Reshaping a Helical Minibinder Against a CopC Domain

A histidine, set between a glycine and a valine on one strand, marks an edge of the binding site on this CopC domain-containing protein from Caulobacterales. The rest of the site spans neighboring strands and loops and carries several arginines. The binder has 63 residues and three helices. Every structure and every verdict on binding here comes from computation, not experiment.

Target sequence: MPIKIKTQRTGRAVLMSVGLLCASFAMAQAHTMERAVSIASNAVLQTAPETFTVSYVHPARFGSVQLRTATGETVPIRYQPPANATTTFTIPLPKLAPDSYRLTWRVIAEDGHVMTGNVTFTIARR

Starting binder: DPEIRYAFELLEELARRPKRADDEQRRERYELFEAMAEQLIANYPADAPEVRRFRRIFRRFLQ

Backbone model:
Amino acid sequence: MPIKIKTQRTGRAVLMSVGLLCASFAMAQAHTMERAVSIASNAVLQTAPETFTVSYVHPARFGSVQLRTATGETVPIRYQPPANATTTFTIPLPKLAPDSYRLTWRVIAEDGHVMTGNVTFTIARR
Amino acid sequence: DPEIRYAFELLEELARRPKRADDEQRRERYELFEAMAEQLIANYPADAPEVRRFRRIFRRFLQ
């Protein structure tokens, strides 16, 4: 005996609305040719992030990543990229002090073009 | 060190001159070489064998 449950659709619609809010934030970040980034450009963060994630519509190969302070000093990043092309790169960040930072990354698209991304962000003093 | 191995495998691939690369692709690859150099210099002394190897690959890339 099949049983149809109408309330299942209503509950899913509410969850979809929450997902739309998250997707709207990610889409606002994707206007820079990246699909989504975990740190919005010009963000002011109250706690230092442990990672930076960037996602693309199509698989890409990792090229480079660079993090600099407001005074232009390089903050070393150690990252083992995926061996093969992938859509998502989660880059570990060192422990960051309160400061303003510029993060620049490059990936290589399947057609051989290099895609460059930048974000600036500030970690607020407490 | 798997991180440095990945970097050098990519550098060697990029140093091969594609016969049909347009000017935009060539500029993009040069910028990537420069970015990778900055990462290498952050991790290694100026006289390290890794830095010398990078210089040889970069010189071939420019030719």
């Amino acid at each position: 005996m099949p049983i149809k449950i109408k309330t299942q659709r209503t509950g899913r619609a509410v969850l979809m609305s929450v997902g739309l809010l998250c997707a709207s934030f990610a889409m606002a970040q994707a206007h820079t040719m990246e699909r989504a980034v975990s740190i919005a450009s010009n963000a002011v963060l109250q706690t230092a992030p442990e990672t930076f994630t960037v996602s693309y519509v199509h698989p890409a190969r990792f090229g480079s990543v660079q993090l600099r302070t407001a005074t232009g000093e390089t903050v070393p990043i150690r990252y083992q990229p995926p061996a093969n092309a992938t859509t998502t790169f989660t880059i570990p960040l060192p422990k960051l002090a309160p400061d303003s930072y510029r993060l620049t990354w490059r990936v290589i698209a399947e057609d051989g073009h290099v895609m460059t991304g930048n974000v600036t962000f500030t970690i607020a003093r407490r | 060190d798997p991180e440095i191995r990945y970097a050098f495998e990519l550098l060697e691939e990029l140093a091969r001159r594609p016969k049909r690369a347009d000017d935009e692709q060539r500029r993009e690859r040069y910028e990537l070489f420069e970015a990778m150099a900055e990462q290498l210099i952050a991790n290694y002394p100026a006289d390290a064998p890794e830095v010398r190897r990078f210089r040889r690959i970069f010189r071939r890339f420019l030719q």

Each mutant is built on the best binder so far, called the working design, and compared with it. All mutations are in the binder.

The first mutant, E13D with A42S, is inferior by the score. The shorter acid on helix 1 keeps its salt bridge to target R61, while serine gives up a faint contact with target T74. The pose shifts, and binder E28 loses its hydrogen bonds to target H113 and V114.

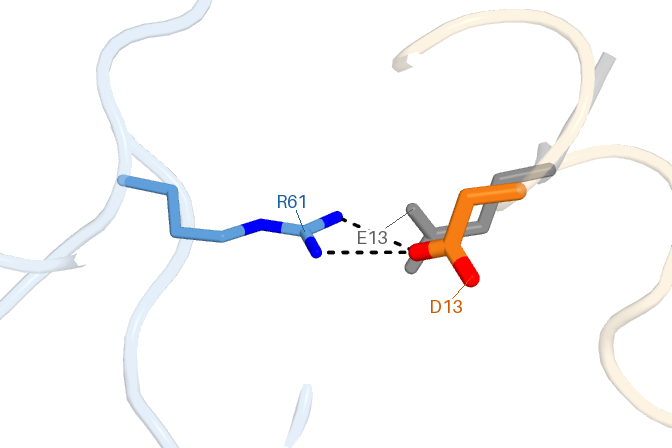
E13D beside target R61, with the old side chain gray, the new one orange and target residues blue. Throughout, dashed lines are the polar contacts of just the one model drawn; the text counts only contacts that most of the models share.

R29W with N43L is predicted to destabilize the complex. On helix 2, tryptophan adds a hydrogen bond to the backbone of target G112, and leucine settles against target R78. However, binder E3 stops packing on that arginine and binder Q25 on target H113, so the gains may merely displace existing contacts.

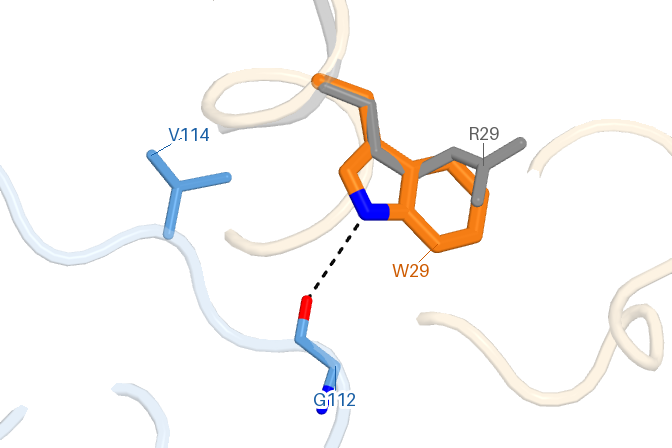
R29W near target G112 and V114, with the old binder laid onto the new pose.

Combining R29W, E31D and L62R is expected to hurt. Tryptophan again reaches the backbone of target G112, and again binder Q25 stops packing on target H113. Position 31 only grazes target R106 with either acid, and position 62, on helix 3, has no lasting target contact.

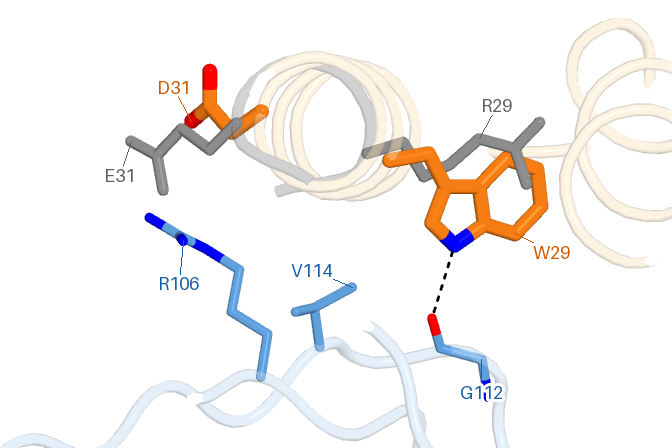
R29W and E31D with target R106, G112 and V114.

A35L with E38I is far inferior by the score, and no reliable pose emerges. Binder A35 had rested on target R106, while E38 had a hydrogen bond to target Q66 and a salt bridge to R68. Isoleucine can form neither bond, and leucine may crowd the alanine's space.

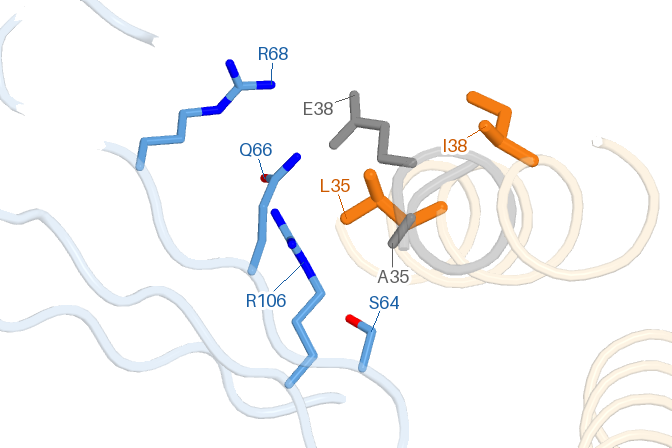
A35L and E38I with target S64, Q66, R68 and R106.

Together, Y6Q, E13L and L32A are predicted to destabilize the complex severely, leaving its arrangement uncertain. The tyrosine had lain against target F62 and P81 and hydrogen-bonded to the F62 backbone, and the original leucine had covered target G63, R106 and I108. Both large side chains go, along with the charge that paired with target R61, so the blame cannot be divided.

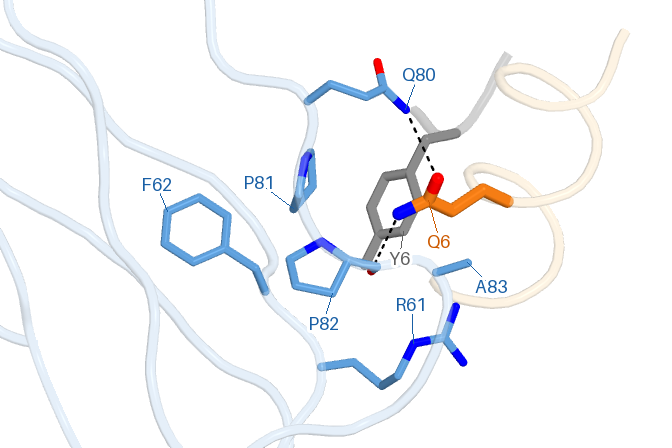
Y6Q among target R61, F62 and P81.

The mutant D1P, L10D, E28M is expected to hurt greatly and has no dependable pose. It removes the acid paired with target R78, puts a charge where leucine met the nonpolar target I108, and gives up the carboxylate that bonded to target H113 and the V114 backbone. Any of these could be costly.

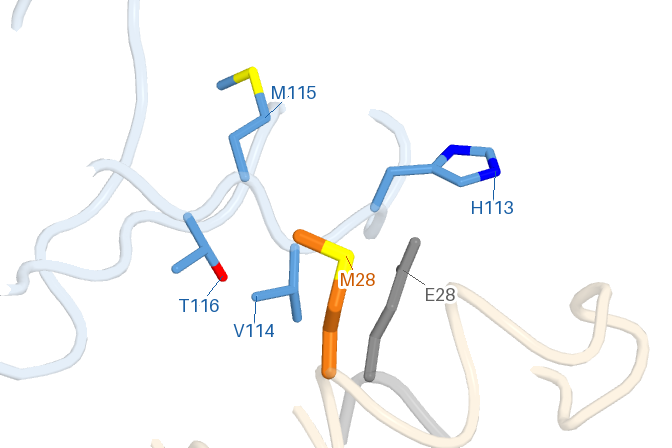
E28M beside target H113, V114 and T116.

N43L with E50A leaves the score about level, and the working design stands. Leucine packs against target P76 and I77, where asparagine had only brushed target R78, and position 50 stays clear of the target. Binder E3 loses its contacts with target R78 and Q80, perhaps cancelling the added packing.

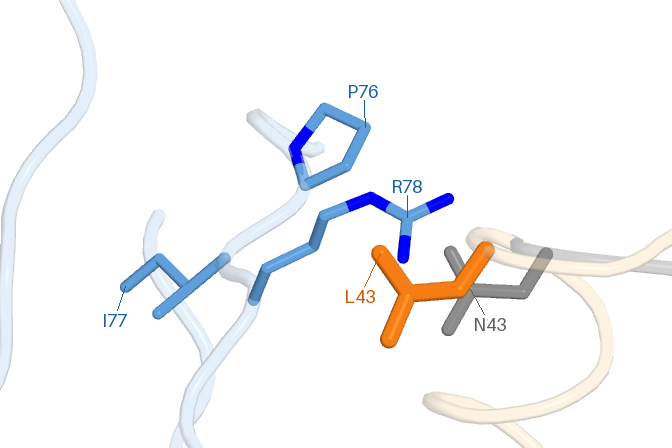
N43L near target P76, I77 and R78.

R20K, R53E and R55L are predicted to leave stability essentially unchanged and are not kept. These loop and helix 3 positions make no lasting target contact before or after, which probably explains their tolerance even of a charge reversal.

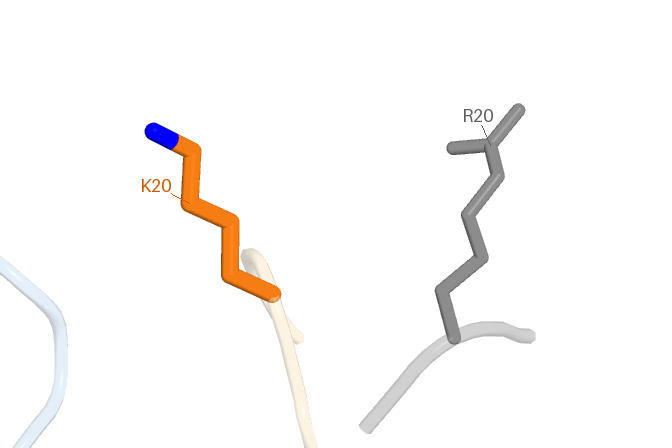
R20K, with the old binder laid onto the new pose and no target residue near enough to draw.

With Q25R and E31Q, the binder is far inferior by the score and cannot be placed confidently. Binder Q25 had packed on target H113 and bonded to the backbone of target D111, while E31 lay near target R106. Adding a positive charge and removing a negative one may suit this arginine-rich surface poorly.

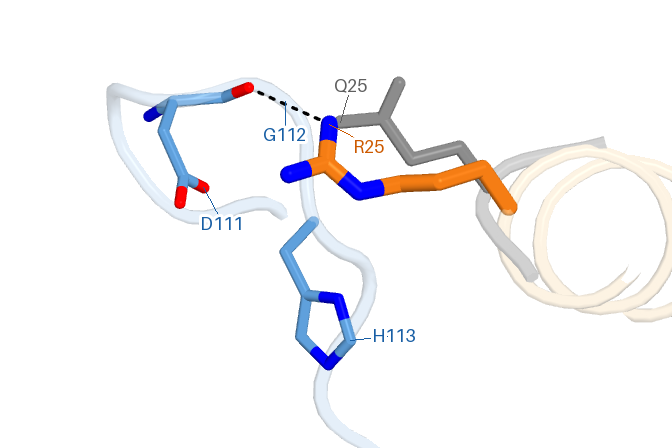
Q25R beside target D111, G112 and H113.

Y6L, L32N and Q39N are expected to hurt badly, with no trustworthy pose. Leucine lacks the ring and hydroxyl that tyrosine offered target F62, and asparagine at 32 is a polar substitute for the packing on target I108. The shorter amide at 39 may fall short of the target V65 backbone.

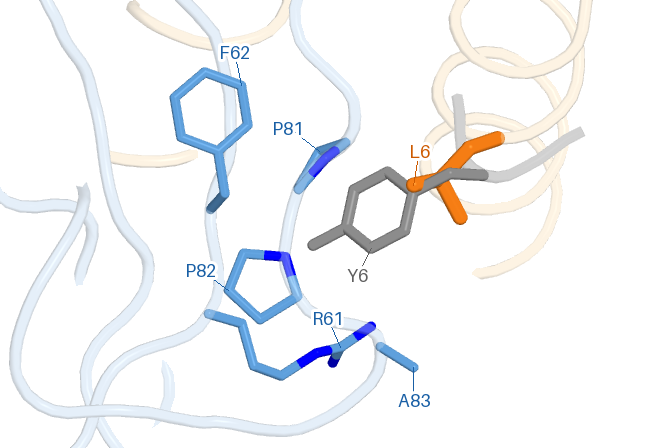
Y6L near target F62 and P81, with the mutant laid onto the earlier pose.

For L10Y with E13M, the prediction is strong destabilization and an unresolved pose. Tyrosine may be too bulky for the leucine's place against target I108, and methionine cannot keep the salt bridge to target R61.

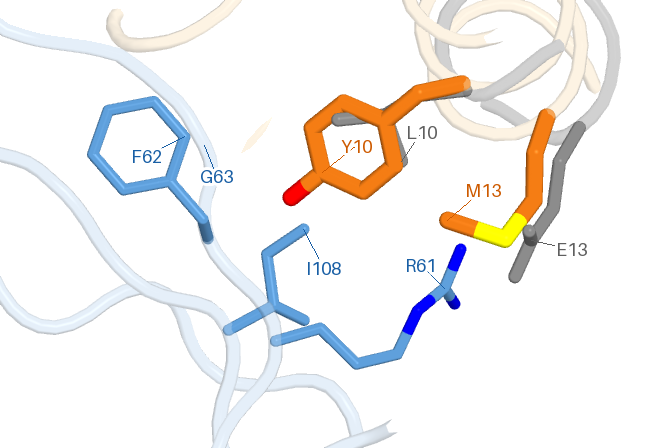
L10Y and E13M near target R61 and I108, with the mutant laid onto the earlier pose.

E28Q with L32P is inferior by a wide margin in the score and yields no reliable complex. Glutamine removes the charge beside target H113. Proline sacrifices leucine's coverage of target G63, R106 and I108 and, lacking a backbone amide hydrogen, probably distorts the middle of helix 2.

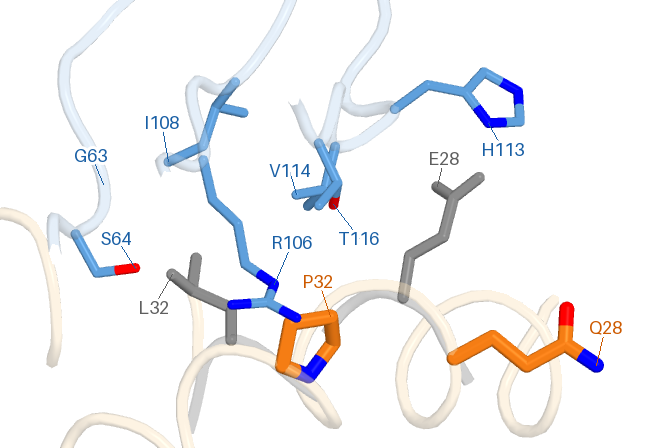
L32P and E28Q near target G63, R106, I108 and H113, with the mutant laid onto the earlier pose.

E3I, Q25L and R29W together are predicted to stabilize the complex, and this mutant becomes the working design. Isoleucine gives up the salt bridge to target R78 but keeps a backbone hydrogen bond to target Q80 and packs on target P81. Leucine loses the bond to target D111 yet stays against target H113, while tryptophan bonds to the target G112 backbone. Both earlier tryptophan mutants lost packing between position 25 and the histidine, so leucine may be the more compatible neighbor, although no mutation is tested alone.

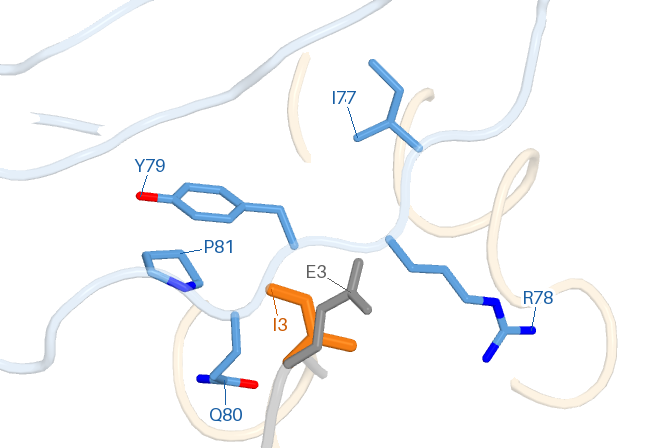
E3I beside target R78, Y79, Q80 and P81.

Adding D23P and N43L is superior by the score, and both mutations join the working design. Proline makes no steady target contact, though it may steady the start of helix 2. Leucine only grazes target P76, whereas asparagine had by now packed there and bonded to target I77 and R78. Elsewhere, binder P2 gains packing on target Q80, and binder I3 meets target F62 and pairs backbone to backbone with target Y79. The benefit may therefore lie in how helix 1 is seated.

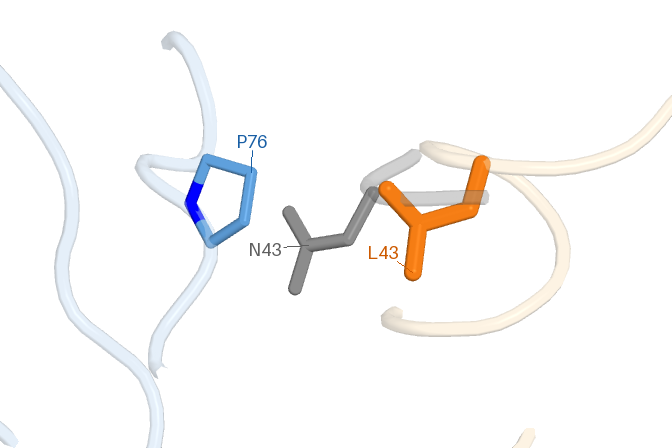
N43L near target P76, with the old binder laid onto the new pose.

E34D with E50A is expected to hurt. Neither position holds a target contact before or after, so local contacts do not explain the result. Binder P2 and I3 do lose the contacts they have just gained, suggesting an indirect effect.

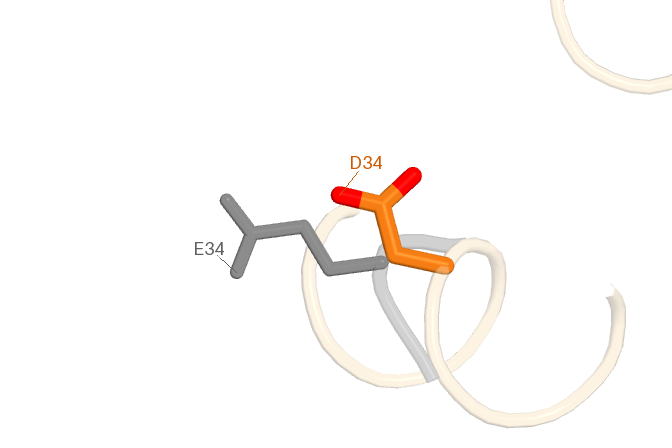
E34D, with no target residue near enough to draw.

The mutant Y6T, E13D, E24D is inferior by the score. Threonine touches target P81 and A83 but loses both the packing and the hydrogen bond at target F62. Aspartate at 13 retains the bridge to target R61, while aspartate at 24 no longer reaches target H113. Shortening side chains appears to cost contact at both ends of the site.

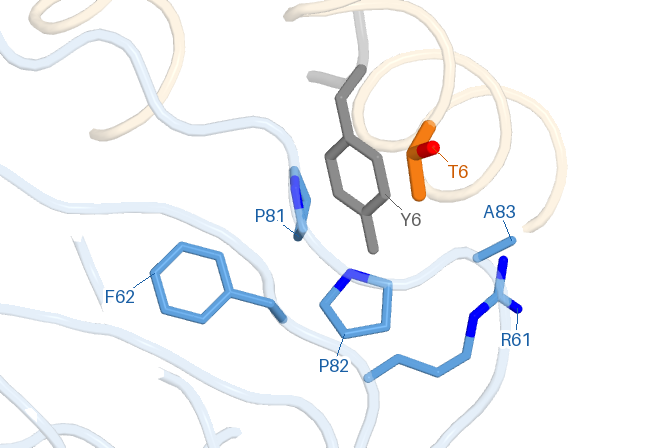
Y6T among target F62, P81 and A83.

P2M, L32Y and A35L are predicted to destabilize the complex. Methionine keeps proline's contact with target Q80 but not with Y79. Tyrosine adds a bond to the target G63 backbone but loses the packing on target R106 and V114. Leucine at 35 now packs on that arginine, whose salt bridge with binder E31 disappears. The larger side chains may fit this stretch less well.

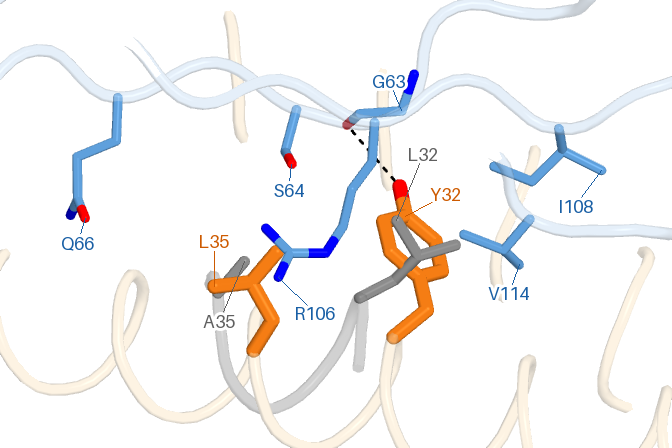
L32Y and A35L with target G63, R106, I108 and V114.

E13D, W29Y and L40F are expected to hurt. Aspartate still pairs with target R61, tyrosine keeps the bond to target G112 and adds packing there and on V114, and position 40 stays off the target. These contacts give no clear reason, though binder I3 again loses its hold on target F62 and Y79.

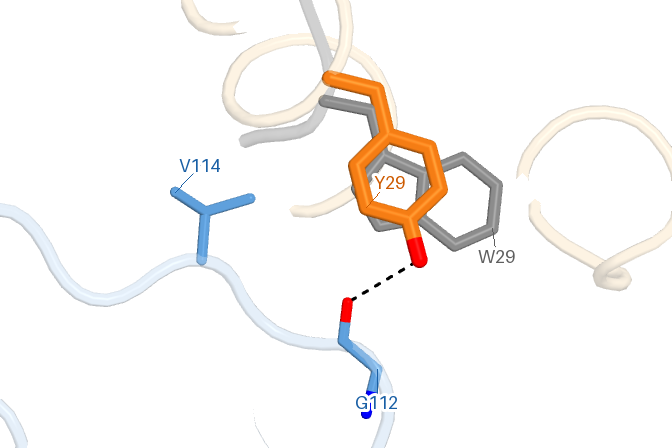
W29Y beside target G112 and V114.

The best design overall carries E3I, D23P, Q25L, R29W and N43L. It is far superior to the start by the score, and its interface is predicted with confidence.

Final binder: DPIIRYAFELLEELARRPKRADPELRREWYELFEAMAEQLIALYPADAPEVRRFRRIFRRFLQ

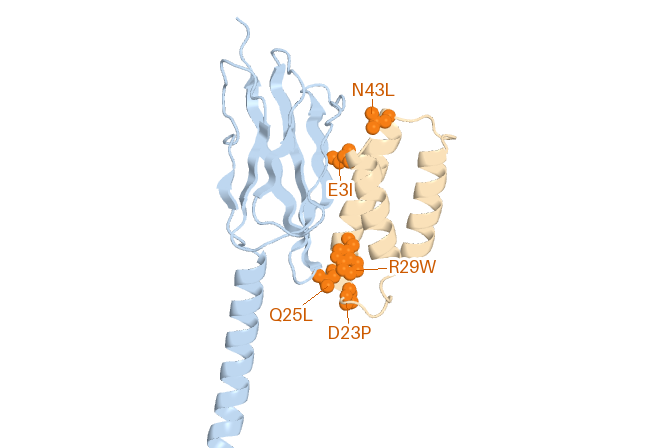
The final complex, with the target pale blue, the binder pale orange and the mutated side chains as orange spheres.

The predictions favor a nonpolar center on this target: binder L32 over target G63, R106, I108 and V114, and binder L10 against I108. On helix 1, they favor tyrosine at 6 to pack on target F62 and bond to its backbone, with proline at 2 and isoleucine at 3 along target Y79. Around target H113, the preferred set is leucine at 25, glutamate at 24 and 28, and tryptophan at 29 reaching the G112 backbone. Binder glutamates at 13, 31 and 38 complement target R61, R106 and R68, respectively.

The same predictions argue against resizing the central leucines or making them polar, replacing Y6, enlarging A35, and shortening or neutralizing the interface glutamates just named. Because every mutant combines mutations, these preferences are inferences from groups, and a new contact is best judged alongside whatever it displaces.